# Nanobody design against a WYL domain-containing protein

The target is a WYL domain-containing protein from an Armatimonadota bacterium.

Target sequence (possibly a single domain): MDFEKLDRELDKGKKIAVTYEYPSTIRDKATGSIYRQRTDELLDVAPERKRLFVRYKGKTPIWIEAYEVIRIEGMESKS

Starting nanobody, numbered sequentially rather than by an antibody scheme: DVQLVESGGGLVQPGGSLRLSCAASESIFRYRPMAWYRQGPGEQRELVAVIDKAGGTVYADSVKGRFTISRDNAKNMVYLLMSNLRPEDTAVYYCNRLWKEPWGQGTQVTVSS

A model of the two together, with the target as the first chain:
């Protein structure tokens, strides 16, 4: 994960989407508990802490660990 | 060009209140969460409170219910209202983006018993 690149893109006001693993509820079916995935807007990065700050469900800022990230993409309106 | 100017610190008695202010230069304020940090003597800088551009907030457990972070996006200002201050709140307080250079000078808060 290239935190310096993410920092530069955020400074330009670019909207960035983060897809990450999040612990599932116990209502998982045949396999028991599994992680689910979410995609939320990246708000900031903290490289020294190896964490990202995202807007959970479009409302609540939360920290996620860098190792929980699956992929990071630009949020383009038109391309 | 990032410039951060903290102010509002001072000497206060335990149980007292202070309001810290932070003037941030510029367009980075528009796009980023802002936060207050503090650093006591010989300690590492620790995160105290965060506010995102939409007003969502997160607080360290040690200050929940006592400190309130707010922001004025039109003026590029961030504030920290500190209530019920304790001696362990004594520190230099910094505002910034989340763990980014450069840092401002900070503002000293001293809570003397």
């Amino acid at each position: 994960m290239d935190f310096e690149k993410l920092d530069r893109e955020l400074d330009k006001g670019k909207k960035i989407a983060v897809t990450y693993e999040y612990p599932s509820t116990i209502r998982d079916k045949a396999t028991g508990s599994i992680y689910r995935q979410r995609t939320d807007e990246l708000l900031d990065v903290a490289p020294e802490r190896k964490r990202l700050f995202v807007r959970y469900k479009g409302k609540t800022p939360i920290w996620i660990e860098a190792y929980e990230v699956i992929r990071i993409e630009g949020m383009e309106s038109k391309s | 060009d990032v410039q951060l100017v903290e102010s509002g610190g001072g000497l206060v008695q335990p149980g007292g209140s202070l309001r810290l202010s932070c003037a941030a230069s510029e367009s980075i304020f528009r796009y980023r969460p802002m936060a207050w940090y503090r650093q006591g003597p010989g300690e590492q800088r620790e995160l105290v409170a965060v506010i995102d551009k939409a007003g969502g907030t997160v607080y360290a457990d040690s200050v929940k219910g006592r400190f309130t972070i707010s922001r004025d996006n039109a003026k590029n200002m961030v504030y920290l209202l500190m209530s019920n201050l304790r001696p362990e709140d004594t520190a230099v307080y910094y505002c910034n983006r989340l763990w980014k250079e450069p840092w401002g000078q900070g503002t000293q808060v001293t809570v003397s018993s």

All structures and changes in binding described here are predictions, and none has been measured.

1. The substitution K100R, in the nanobody's CDR3, ranks about the same as the starting design, which remains the reference (the best design so far). Like lysine, the arginine forms salt bridges with target Asp7 and Asp44 and a hydrogen bond to the backbone of target Val45. It adds packing against Val45 and Pro47, while binder Trp99 loses contact with target Ala46. Either positive side chain appears to suit this acidic site.

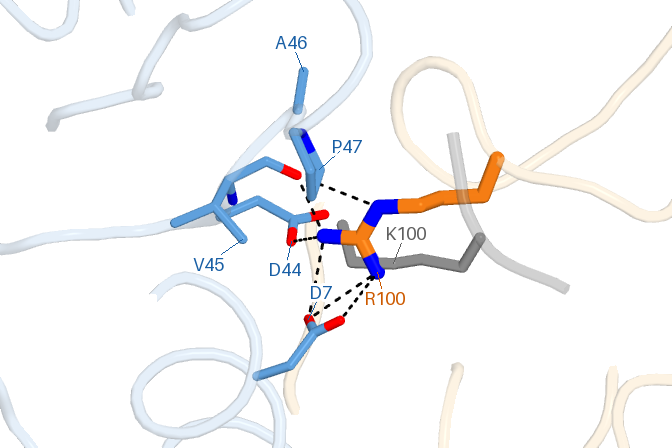
K100R beside target Asp7, Asp44, Val45 and Pro47, with the old side chain in gray, the new one in orange and target residues in blue. Only one of the repeated predictions is pictured each time, with dashes for its possible hydrogen bonds; the discussion ignores those that don't recur across predictions.

2. With R32M in CDR1, the candidate ranks worse and is set aside. Binder Arg32 forms salt bridges with target Asp7, Asp11 and Asp44, hydrogen-bonds to the Asp7 backbone and rests against Leu10 and Asp44. The methionine variant has no reliably predicted binding pose. Methionine is long and flexible but uncharged, so the likely cost is the loss of a positive partner for these clustered aspartates.

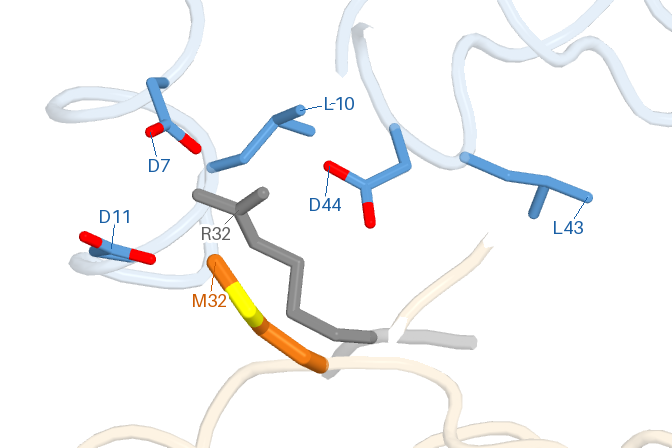
R32M with target Asp7, Leu10, Asp11 and Asp44.

3. Combining P33A in CDR1 with K100R gives a candidate that ranks far better and becomes the reference. Binder Pro33 lies against target Leu43, Asp44 and Phe53. Alanine keeps only the Asp44 contact, but its backbone now hydrogen-bonds to that residue, plausibly through the amide hydrogen that proline lacks. Binder Arg100 pairs with target Asp7, bonds to the Val45 backbone and touches Pro47, without lysine's bridge to Asp44. Elsewhere, binder Arg32 loses its bond to the Asp7 backbone and binder Trp99 its contact with Ala46. Since K100R alone makes little difference, P33A probably drives the gain, although the two may cooperate.

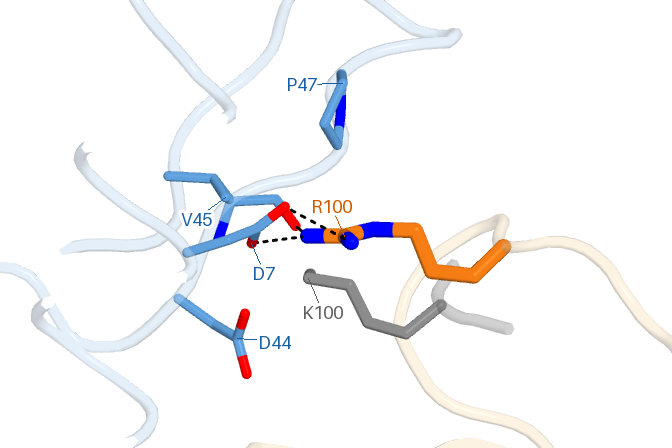
K100R with target Asp7, Asp44, Val45 and Pro47.

4. R32K in CDR1 and W99K in CDR3 together rank far worse, and neither is kept. In the reference, binder Arg32 engages the target's aspartate cluster and binder Trp99 leans on target Arg49. The candidate cannot be placed with confidence. Lysine at 32 keeps the charge but may not span the cluster as arginine's broad guanidinium group does, and lysine at 99 would put a positive charge near Arg49. Either could be responsible.

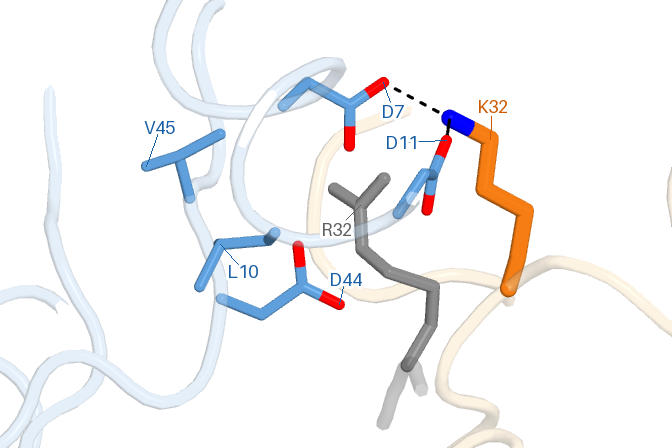
R32K with target Asp7, Leu10, Asp11 and Asp44.

5. The candidate carrying G56D in CDR2 and L98Y in CDR3 ranks far worse than the reference. Binder Gly56 only grazes target Pro61, whereas binder Leu98 sits against target Asp44, Phe53 and Trp63. No dependable pose emerges for the variant. Tyrosine may be too bulky for the leucine's space, but replacing a flexible glycine with a charged residue could also disturb CDR2.

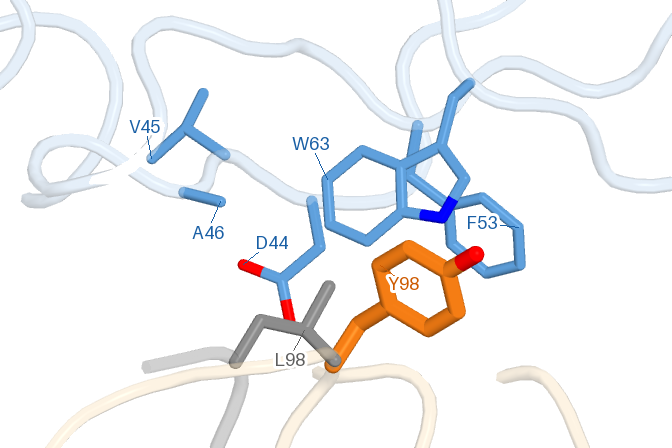
L98Y with target Asp44, Ala46, Phe53 and Trp63.

6. L98K, made alone, ranks far worse, so the reference stands. The variant's position on the target is uncertain, but the loss can be assigned to binder position 98. A lysine might seem a good partner for target Asp44, yet the leucine also lies against the rings of target Phe53 and Trp63. Burying a charge among them probably costs more than any pairing could return.

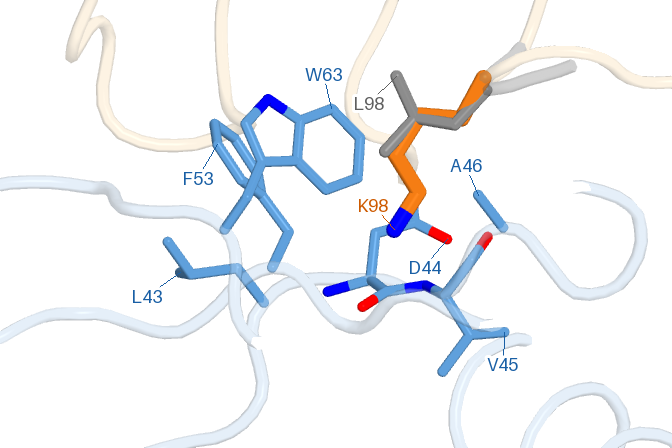
L98K, laid onto the earlier design's pose, with target Asp44, Ala46, Phe53 and Trp63.

7. V50N in CDR2 is paired with L98N, and the result ranks far worse. Both original side chains touch target Phe53, and the candidate yields no trustworthy complex. Asparagine is of broadly similar size to each, but its amide needs hydrogen-bond partners that a hydrophobic patch is unlikely to supply. The share of each substitution is unknown, and both are dropped.

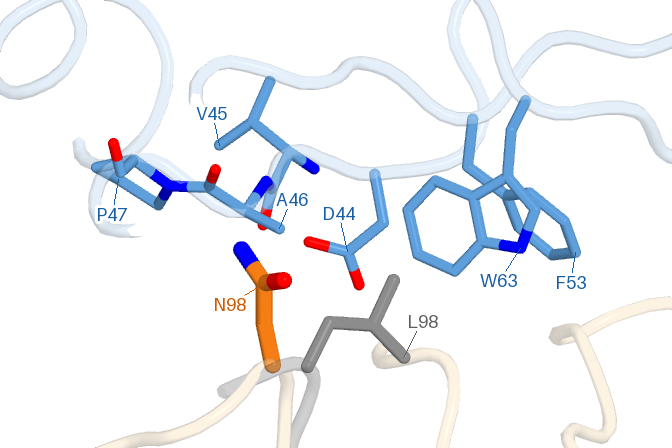
L98N, overlaid on the earlier design's pose, with target Asp44, Ala46, Phe53 and Trp63.

8. D52E in CDR2 ranks better and is carried forward with P33A and K100R. Binder Asp52 touches target Leu43 and forms a salt bridge with target Arg55. Glutamate keeps both interactions and also reaches target Pro61. The extra methylene group seems to improve packing without giving up the charge pair.

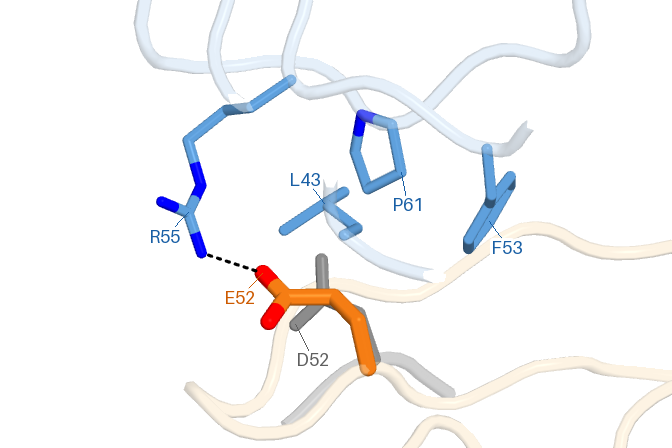
D52E with target Leu43, Phe53, Arg55 and Pro61.

9. With Y31K in CDR1 and R100V in CDR3, the candidate ranks worse and is not adopted. Binder Tyr31 lies along target Asp11, Lys12 and Gly13, while lysine contacts only Asp11, adding a hydrogen bond to its backbone. Valine at 100 makes no lasting contact, so the arginine's links to target Asp7, Val45 and Pro47 disappear. Binder Arg97 gains a salt bridge with Asp7, apparently too little to compensate. Losing Arg100 is a plausible cause, though the pair does not isolate it.

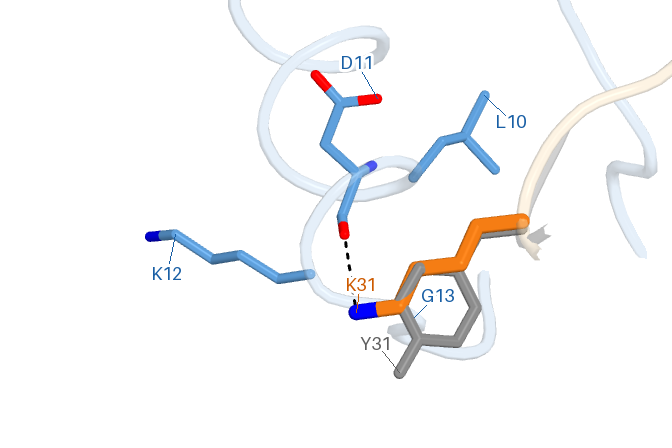
Y31K with target Leu10, Asp11, Lys12 and Gly13.

10. T57S in CDR2 leaves the ranking essentially unchanged, and the reference keeps its threonine. Both side chains merely brush target Pro61, which suggests that threonine's methyl group contributes little to the interface. Binder Leu98 loses its contact with target Phe53 in this model, at no evident cost.

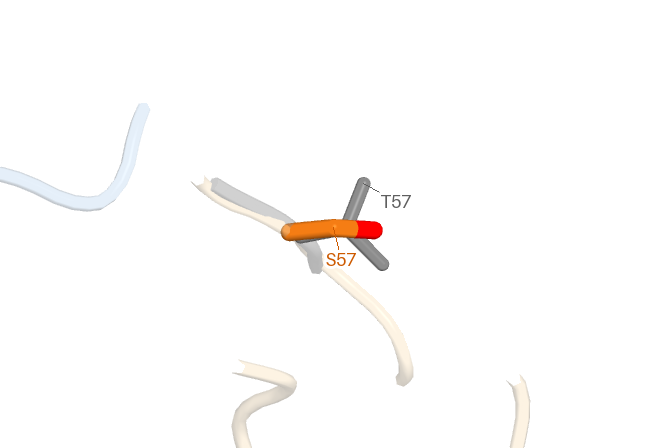
T57S, with no target residue near enough to be drawn.

11. Y31N in CDR1 and A54Y in CDR2 rank better together, and both enter the reference. Binder Asn31 gives up tyrosine's packing on target Asp11 and Lys12, keeps Gly13 and hydrogen-bonds to the Asp11 backbone. Where binder Ala54 scarcely reaches target Arg55, tyrosine lies against Glu41, Leu43 and Arg55 and hydrogen-bonds to Glu41. Binder Arg97 gains a salt bridge with target Asp11, and binder Glu52 loses its bridge to Arg55. The surface newly covered by Tyr54 could explain the gain, but Asn31 may contribute too.

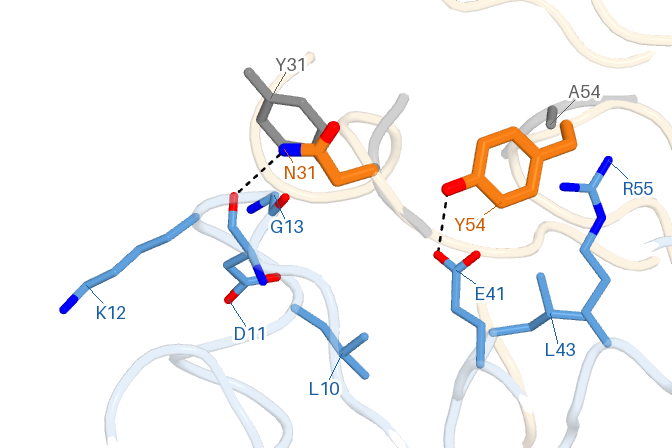
Y31N and A54Y with target Asp11, Gly13, Glu41, Leu43 and Arg55.

12. The pair Y54F and L98F ranks far worse and is discarded. Lacking the hydroxyl, binder Phe54 has no hydrogen bond to target Glu41 and touches only Arg55, and the salt bridge from binder Lys53 to Glu41 also goes. Binder Leu98 contacts target Asp44, Ala46 and Trp63 in this reference, and phenylalanine exchanges Asp44 for Val45. Both substitutions look conservative, yet the loosened contact with Glu41, a poorly fitting ring at 98, or both may explain the drop.

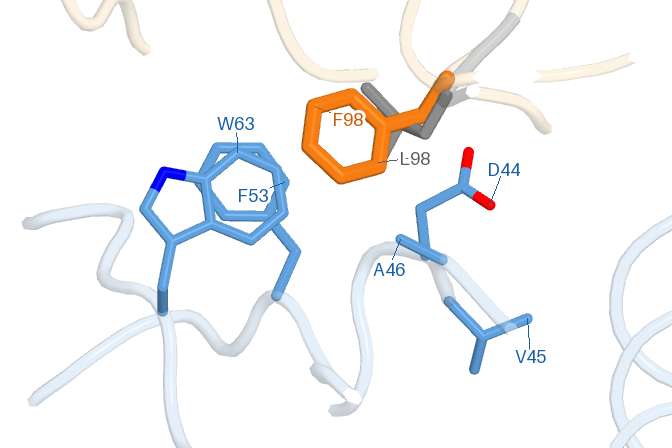
L98F with target Asp44, Val45, Ala46 and Trp63.

13. R32S, together with the reversion E52D, ranks far worse than the reference. Serine hardly reaches target Asp44, so binder Arg32's salt bridges and its contact with target Leu10 are lost. Binder Asp52 keeps target Leu43 and Pro61 but not Phe53, which the reference's glutamate now touches. Binder Asn31 also leaves target Gly13, and binder Arg97 leaves Asp11. New contacts from binder Ala33 to Phe53 and from binder Arg100 to Asp44 and Val45 do not make up the difference. Candidates 2 and 8 suggest that both substitutions hurt.

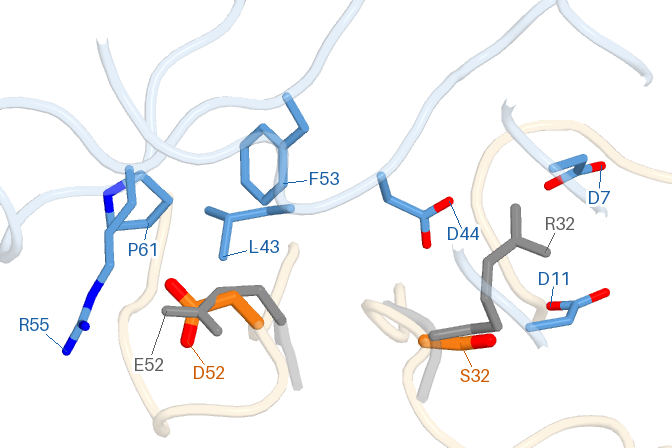
E52D and R32S with target Asp7, Asp11, Leu43, Asp44, Phe53 and Pro61.

14. When the neighbouring CDR1 substitutions R32K and A33R are made, the candidate ranks far worse and is rejected. In the reference, binder Arg32 and Ala33 both engage target Asp44, one by a salt bridge and the other through its backbone. The variant has no convincing pose. Extra positive charge is evidently not enough at this acidic site: lysine may lack the geometry needed at 32, and arginine may crowd the close approach at 33.

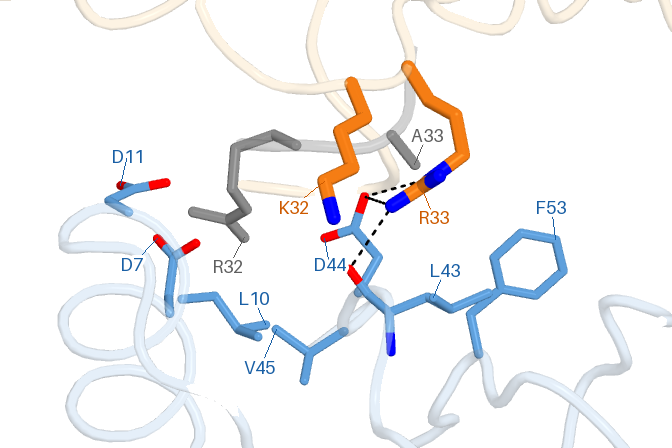
R32K and A33R with target Asp7, Asp11, Leu43, Asp44 and Phe53.

15. R32M combined with K53E in CDR2 ranks far worse, leaving the reference in place. Binder Arg32 pairs with the target's aspartates and binder Lys53 with target Glu41. The variant's contacts cannot be modelled reliably, but it neutralizes the first charge and reverses the second. R32M is already unfavorable alone, and repulsion between Glu53 and Glu41 may add to the loss.

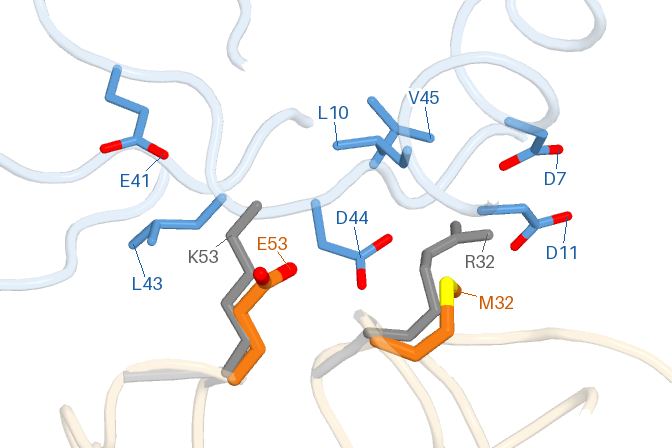
R32M and K53E, laid onto the earlier design's pose, with target Asp7, Asp11, Glu41 and Asp44.

16. A candidate with A33V and Y54L ranks worse and is not retained. Binder Val33 keeps the backbone hydrogen bond to target Asp44 and adds packing on Leu43 and Phe53. Binder Leu54 touches only target Arg55, losing tyrosine's contacts with Glu41 and Leu43. Binder Glu52 regains its bridge to Arg55 but leaves Phe53, and binder Lys53 and Arg97 lose their bridges to target Glu41 and Asp11, respectively. The lost polar contacts may outweigh the new packing, although valine could itself be a poorer fit.

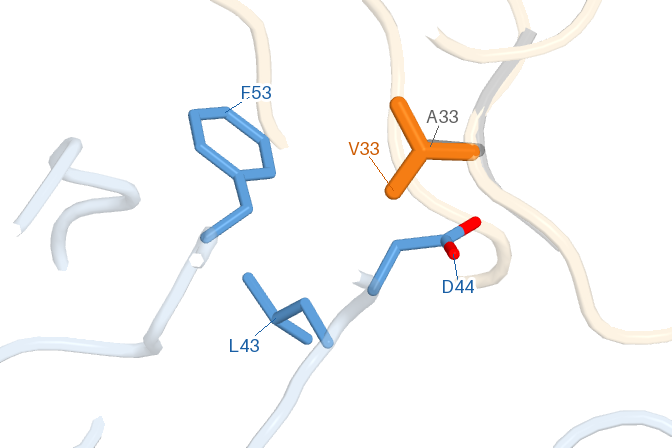
A33V with target Leu43, Asp44 and Phe53.

17. Y54W and the CDR3 substitution R97E rank far worse, and the reference is unchanged. Binder Trp54 still hydrogen-bonds to target Glu41 but packs only against Arg55, and binder Lys53 loses its bridge to Glu41. Binder Glu97 finds no stable partner where arginine pairs with target Asp11, while binder Arg32 adds packing on target Asp44. A negative charge near the aspartate cluster is probably unfavorable, and the larger ring at 54 may also fit less well.

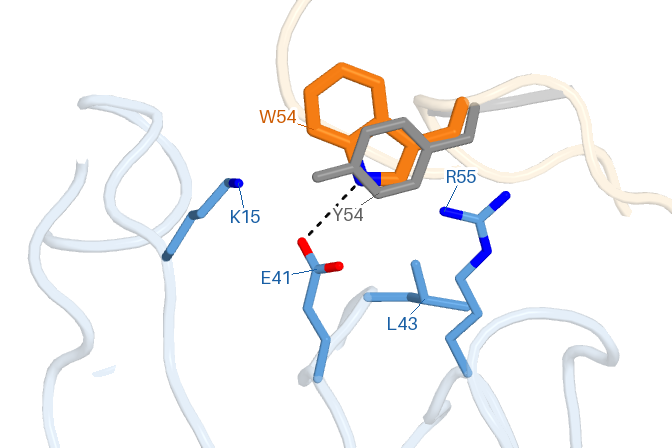
Y54W with target Lys15, Glu41, Leu43 and Arg55.

18. Making E52G and Y54K in CDR2 produces a candidate that ranks far worse, and neither is kept. Between them, binder Glu52 and Tyr54 cover target Glu41, Leu43, Phe53, Arg55 and Pro61. The variant settles into no reliable pose. Glycine presumably leaves a gap over these strands, while lysine removes the ring and would bring a like charge close to Arg55.

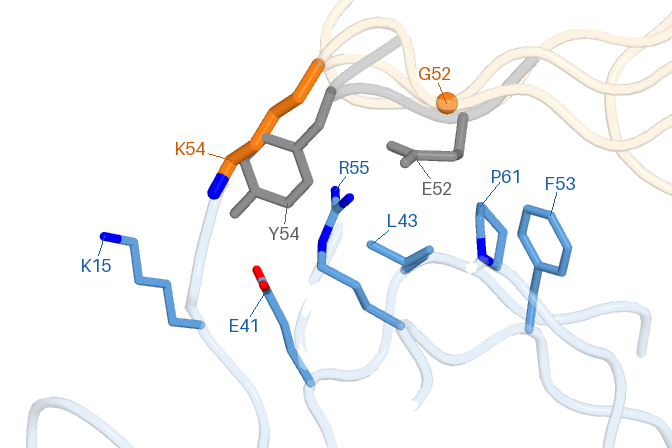
Y54K and E52G with target Glu41, Leu43, Phe53, Arg55 and Pro61.

19. R32A, with G55S in CDR2, ranks far worse and is set aside. Binder position 55 makes no consistent contact as either glycine or serine. Alanine at 32 only skims target Asp44, losing the arginine's salt bridges and its packing on Leu10. Binder Glu52 trades target Phe53 and Pro61 for a bridge to Arg55, and binder Asn31 leaves Gly13, while binder Ala33 and Trp99 pick up Phe53 and Ala46, respectively. The missing arginine is the likeliest cause, though serine could also alter the shape of CDR2.

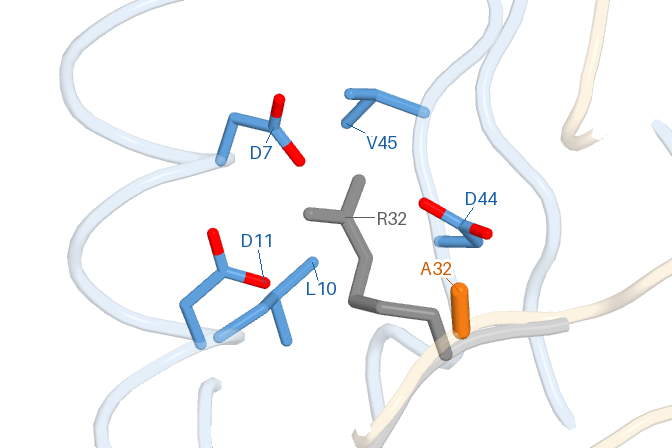
R32A with target Asp7, Leu10, Asp11 and Asp44.

The best design overall is candidate 11, which carries Y31N, P33A, D52E, A54Y and K100R. It ranks far better than the starting nanobody, and its interface is predicted with confidence.

Final sequence: DVQLVESGGGLVQPGGSLRLSCAASESIFRNRAMAWYRQGPGEQRELVAVIEKYGGTVYADSVKGRFTISRDNAKNMVYLLMSNLRPEDTAVYYCNRLWREPWGQGTQVTVSS

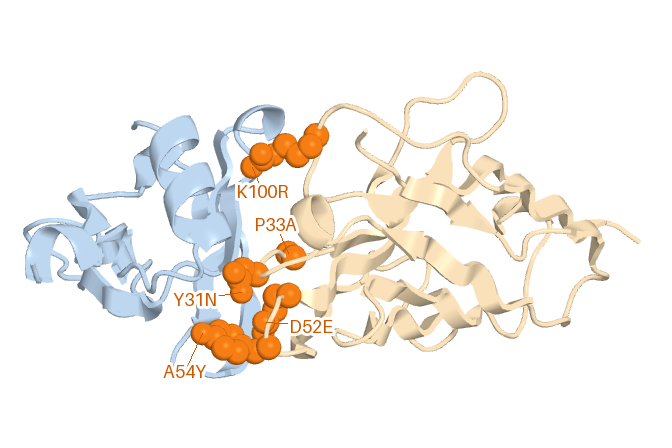
The final complex, with the target in pale blue, the binder in pale orange and the side chains that differ from the start as orange spheres.

The predictions favor a binder that brings positive charge to target Asp7, Asp11 and Asp44. Binder Arg32 is central, and every candidate lacking it ranks worse or far worse. Binder Arg97 and Arg100 support it, with lysine doing about as well at 100 in the starting design. Nearby, the favored design has a small alanine at 33, whose backbone can bond to Asp44, and an asparagine at 31 that bonds to the Asp11 backbone.

Over the target's strands, the predictions favor aliphatic side chains of modest size, with binder Val50, Val58 and Leu98 covering the patch around target Phe53, Pro61 and Trp63. Glutamate is preferred to aspartate at binder position 52, apparently for its reach. Binder Lys53 and Tyr54 meet target Glu41, the tyrosine supplying both a hydrogen bond and a ring that packs against Leu43 and Arg55.

The clearest things to avoid in the binder are removing Arg32 and placing lysine at 98. On the less direct evidence of paired substitutions, the predictions also disfavor aromatic or polar residues at 98, charge reversal at 53 or 97, a short hydrophobic residue at 100, proline or a bulky side chain at 33, and replacing Tyr54, even with another aromatic residue.